Shaping a minibinder against a Thermococcus ABC transporter ATPase

A tyrosine on one of the target's helices was the landmark of this site, with leucines and alanine for company and a highly charged helix nearby. The target was an ABC transporter ATPase from Thermococcus. Every structure and every change in binding described here was computed, and none was measured.

The target's sequence was: MIKVENLSILYRVNGREFLGLKNFSGEFMEGEIGVIFGPSGSGKTSLLLSIGTLLRPAEGRVLYDGVDVYSLLEKKVRELRKNLGISFQEPTFVNVLSVWENIELGLYASGRLNEEFKKRARELAETLGIAQILNKKPNEISGGEARRAAIVRALAHDPRTILLDEPTAYLDAGSAEKLIEILREERERGKILILTTHDPVLEKVADRRFTLQYGMPVGTET

The starting binder, 64 residues long, was: MRFLLNMTPEEKEEHLKNVPKYLLEAVKRLNEVSDEDKEAKEAAQDRITDLYTIITSGPYFVGQ

Each candidate was built on the best design up to that point, which we call the parent.

By the model's reckoning, L23V/L24E/Y52I/I55A was a weaker binder than the parent. The binder's Leu23, Leu24 and Ile55 had rested on the target's Leu105, Leu97 and Val94, respectively, while its Tyr52 lay against the target's Leu105, Gly106, Ala109 and Arg153. The candidate could not be placed reliably. Less nonpolar contact was a likely cause, though no single mutation could be blamed.

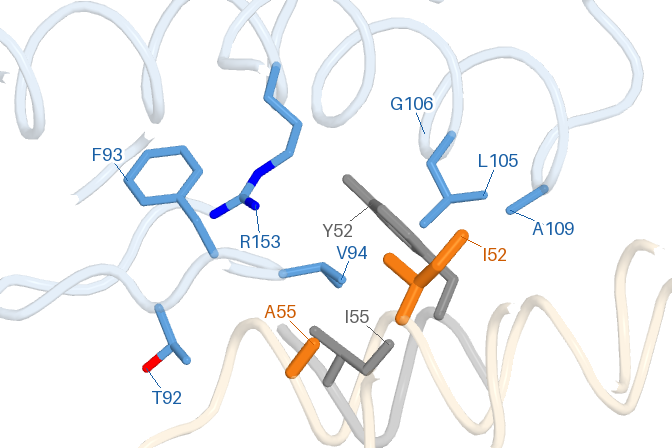
Y52I and I55A are shown near the target's Val94, Leu105 and Arg153, with old side chains gray, new ones orange and target residues blue. Here and below, any dashes link polar atoms that lie close in one sampled model; only those that persist from model to model count as bonds in the text.

The M1W/Y52E/S57L/Q64Y variant lost predicted affinity. The binder's Met1, Ser57 and Gln64 had only grazed the target, so suspicion fell on the exchange of its well-packed Tyr52 ring for a carboxylate. Without a dependable structure, that remained an inference.

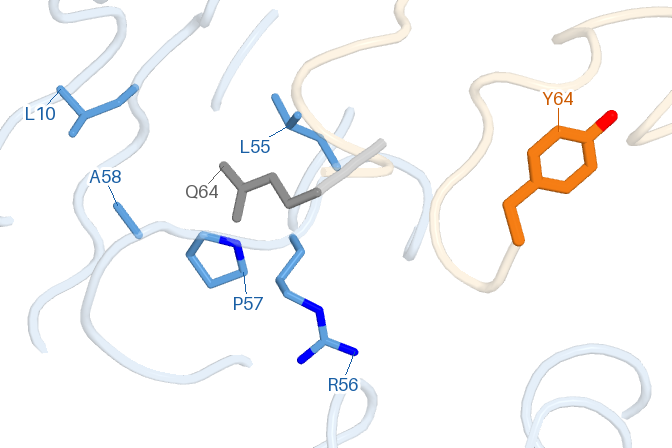
Q64Y is laid onto the parent's pose, near the target's Leu10, Leu55 and Pro57.

The binder was altered by N31Y/I55K/S57M/Q64I, and its modelled grip loosened. Of the residues replaced, only Ile55 had made substantial contact, with the target's Val94. A charged lysine would probably suit that spot poorly, but the candidate's position on the target was uncertain.

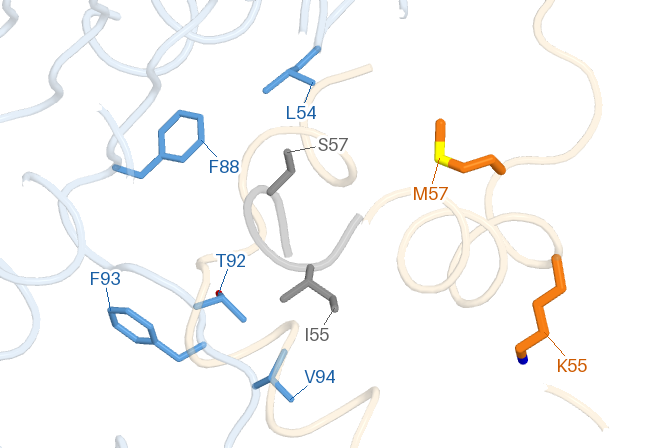
I55K and S57M are laid onto the parent's pose, near the target's Leu54, Phe88 and Val94.

In the model's estimate, L30S was about as good a binder as the parent. Leu30, on the binder's second helix, had brushed the landmark tyrosine, Tyr108. Serine hydrogen-bonded to it, the pose shifted, and the binder's Phe61 met the target's Leu54. These contacts brought no clear advantage, and the starting design remained the parent.

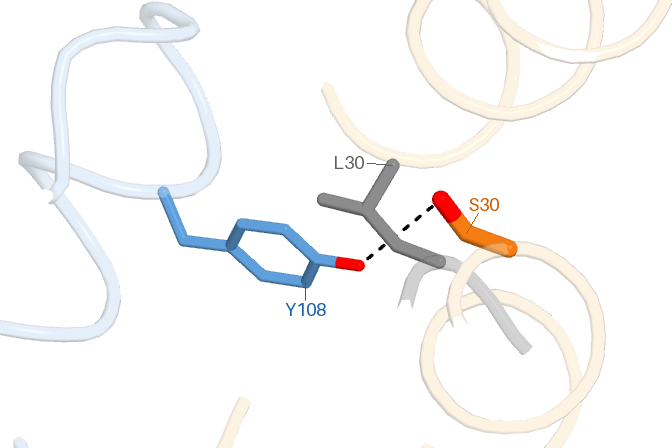
L30S is shown beside the target's Tyr108.

The I48V variant gained predicted affinity and became the parent. On the binder's third helix, Ile48 had touched the target's Tyr108 and Ala109, whereas valine kept to Ala109. The binder's Asp50 also ceased to sit near the target's like-charged Glu74. A smaller branched side chain may have let the helix settle more comfortably.

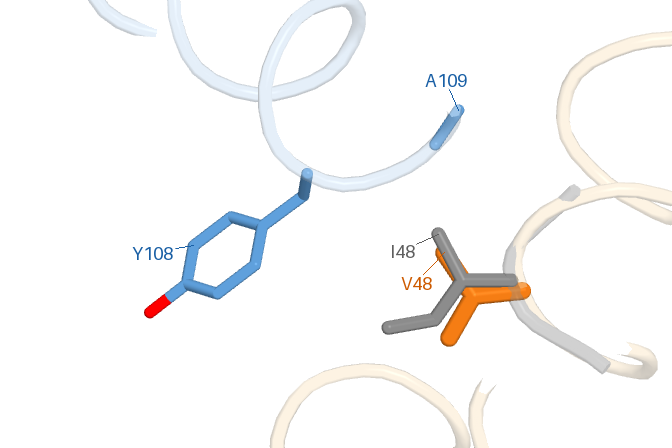
I48V is shown with the target's Tyr108 and Ala109.

With V27L, the binder's computed hold slackened. Val27, on its second helix, had leaned on the target's Tyr108, but leucine reached to Leu105 and the pose moved. The binder's Leu24 left the target's Leu97, and its Gln45 lost hydrogen bonds to the backbone of Tyr108 and Ala109. The longer side chain seemed to push the binder out of register.

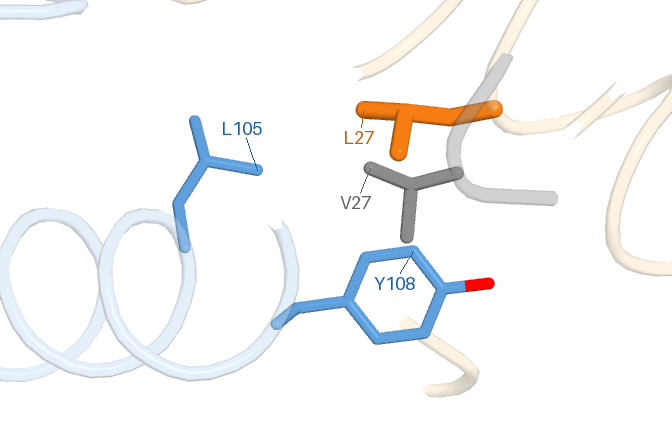
V27L is shown with the target's Leu105 and Tyr108.

The model judged D50T a weaker binder than the parent. Asp50, on the binder's third helix, had lain against the target's Arg78 and formed a salt bridge with it. With threonine, no trustworthy arrangement emerged, suggesting that the negative charge mattered.

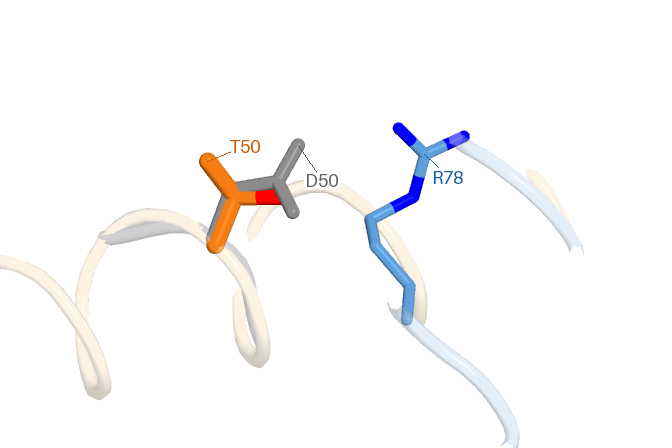
D50T is shown beside the target's Arg78.

The D46E variant was predicted to lose affinity. The binder's Asp46, a turn from Asp50, also paired with the target's Arg78. Glutamate kept the packing and the salt bridge and escaped the target's like-charged Glu79, while packing was added elsewhere. The contacts did not explain the loss.

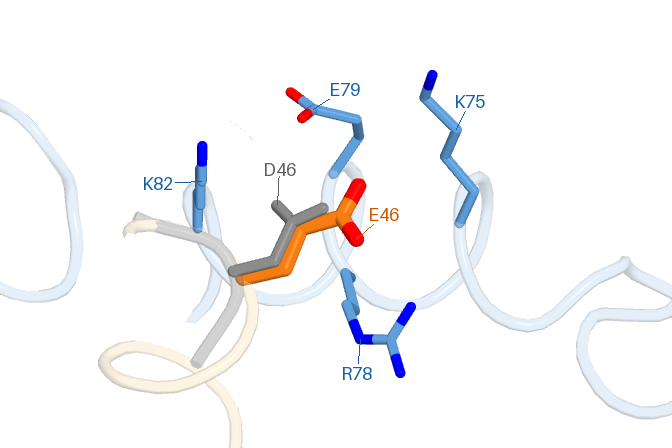
D46E is shown among the target's Lys75, Arg78, Glu79 and Lys82.

The binder was changed by Y52S, and its predicted grip became far looser. Serine could hardly cover the surface that the ring had spanned, from the target's Leu105 to Arg153, and the complex no longer took a reliable shape. This lone mutation showed how much rested on position 52.

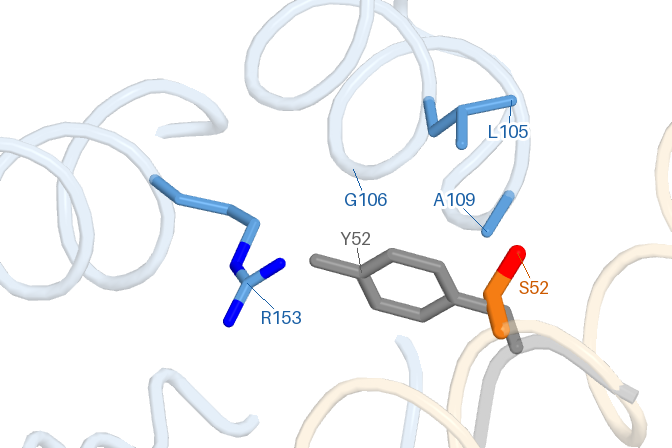
Y52S is shown with the target's Leu105, Gly106, Ala109 and Arg153.

By the model's reckoning, Y52F/F61L bound more strongly than the parent, and both mutations were carried forward. Phenylalanine kept all of the tyrosine's packing partners, so the hydroxyl appeared dispensable. Farther along the helix, Phe61 had touched the target's Leu54, and leucine met Leu49 instead. The binder's Pro20, Ile55 and Gln64 gained contacts with the target's Val94, Thr92 and Tyr11, respectively, while its Gln45 lost the bond to Ala109. The credit could not be divided between the mutations.

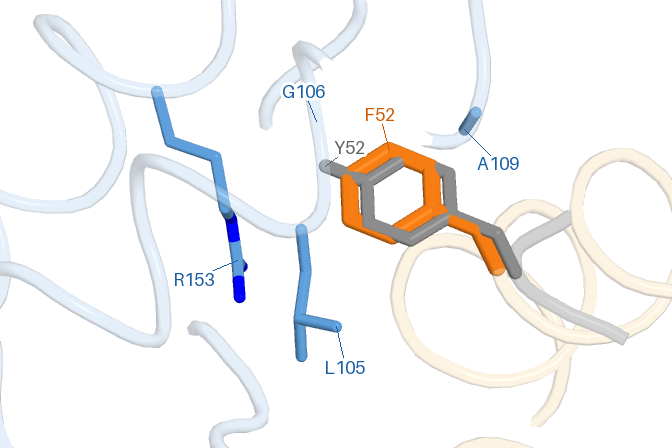
Y52F is shown with the target's Leu105, Gly106, Ala109 and Arg153.

The L23A/F52I variant lost a great deal of predicted affinity. The binder's Leu23 and Phe52 had converged on the target's Leu105 from different helices. Shrinking both probably uncovered that patch, although the model offered no firm placement to inspect.

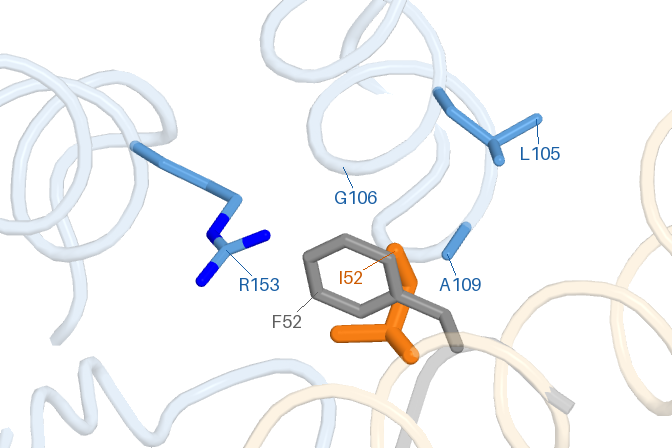
F52I is shown with the target's Leu105, Gly106, Ala109 and Arg153.

The binder received E42Q/V48R, and its modelled hold weakened greatly. Its Glu42 had formed a salt bridge with the target's Lys75, and in this parent its Val48 sat against Tyr108. The candidate had no convincing bound position. Either the lost charge pair or a long, charged arginine in a snug spot could have been responsible.

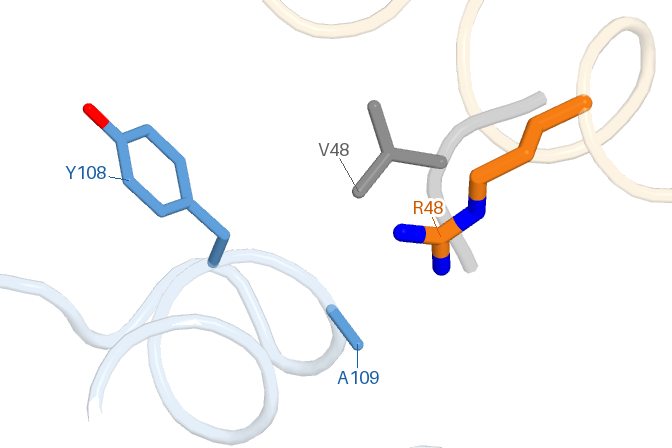
V48R is laid onto the parent's pose, beside the target's Tyr108 and Ala109.

As the model saw it, I55L was a stronger binder, and it took over as parent. Isoleucine had by then been resting on the target's Thr92, while leucine reached Val94 in the same loop as well. Branching farther from the backbone apparently suited this surface. Elsewhere, the binder's Arg2 gained a salt bridge to the target's Glu74, and its Gln64 let go of Tyr11.

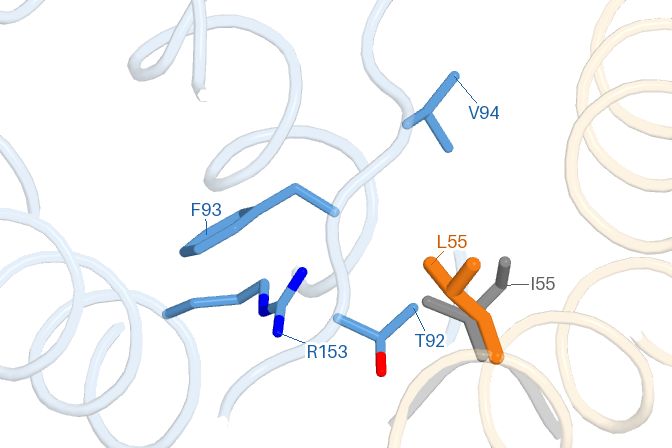
I55L is shown with the target's Thr92, Phe93, Val94 and Arg153.

The V27W/Q45I/T49R/T56Q variant suffered a large loss of computed affinity. The binder's Thr49 had nestled against the target's Arg78 and Lys82. Arginine kept its hydrogen bond to the target's Ala109 backbone but brought positive charge close to Lys82. Ile45 could not make glutamine's bond to the target's Tyr108 backbone, and the binder's Asn31 lost Tyr108 too. Its Trp27 added the target's Leu105 to the Tyr108 contact, and its Gln56 bonded to the target's Ile86 backbone. Repulsion and lost hydrogen bonds plausibly outweighed such gains.

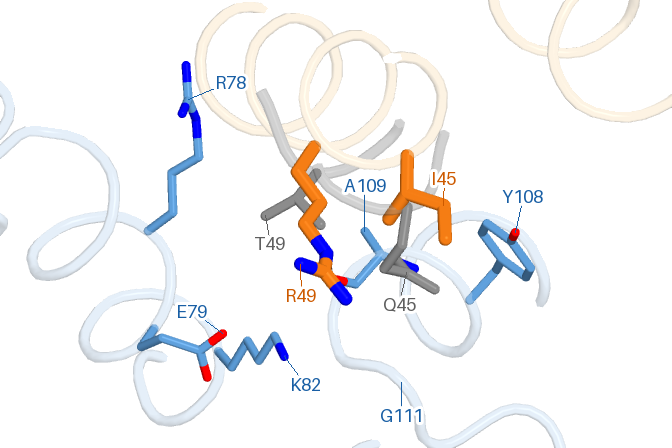
T49R and Q45I are shown with the target's Arg78, Lys82, Tyr108 and Ala109.

The binder was altered by L24M, and its predicted grip stayed much as it was. Leu24 had covered the target's Val94 and Leu97, and methionine added Val96. That greasy loop seemed to accept either side chain, and the parent kept its leucine.

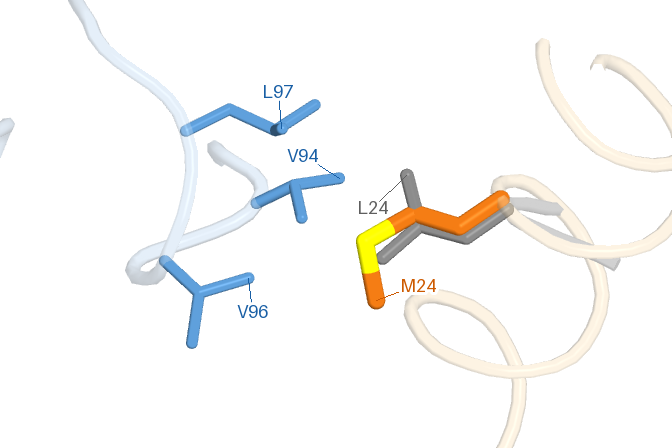
L24M is shown with the target's Val94, Val96 and Leu97.

By the model's account, L4F/T8N/P9K/H15F was a far stronger binder, and it became the parent. These positions lay in the binder's first two helices and the loop between them, and none touched the target steadily before or after. Yet the binder's Met1 now met the target's Leu54 and made a backbone hydrogen bond to Glu74, while its Arg2 traded the Glu74 salt bridge for a bond to the target's Leu72 backbone. The mutations may together have repositioned the amino terminus, but the contacts did not fully explain so large a gain.

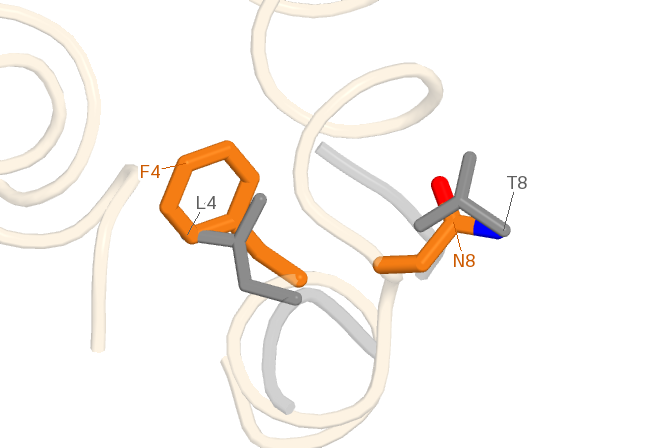
L4F and T8N are shown, with no target residue near enough to be drawn.

That candidate was the best of the series, with far better predicted binding than the start. It carried L4F/T8N/P9K/H15F/I48V/Y52F/I55L/F61L.

Its sequence was: MRFFLNMNKEEKEEFLKNVPKYLLEAVKRLNEVSDEDKEAKEAAQDRVTDLFTILTSGPYLVGQ

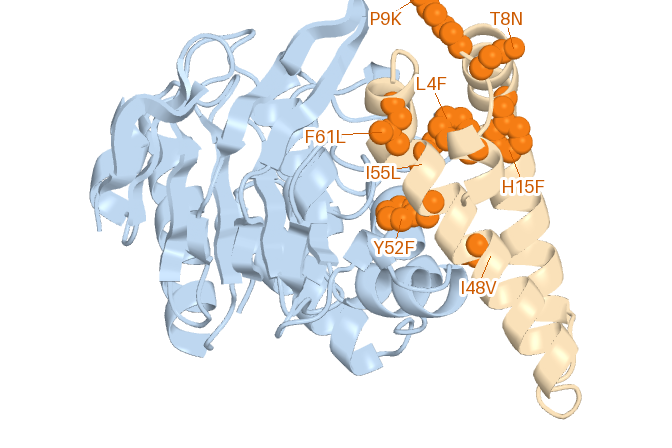
The whole final complex is shown with the target pale blue, the binder pale orange and the side chains that differ from the start as orange spheres.

So what did this target want? The predictions favored an aromatic ring at binder position 52, against the target's Leu105, Gly106, Ala109 and Arg153. They favored compact valines at 27 and 48 beside the target's Tyr108, leucine at 55 on its Thr92 and Val94, and leucine or methionine at 24. The binder's Leu23, Tyr60 and Leu61 extended this nonpolar face, and its Gln45 and Thr49 hydrogen-bonded to the target's backbone. Aspartates at 46 and 50 suited the target's Arg78, with Glu42 facing its Lys75. Residues away from the interface also counted, at least as a group.

The predictions went against losing the ring at 52, enlarging 27, lengthening the acid at 46 or removing it at 50. Less certainly, since those mutations came in groups, they also went against charges at the nonpolar positions 24, 48 and 55, and against a positive side chain at 49, beside the target's Lys82.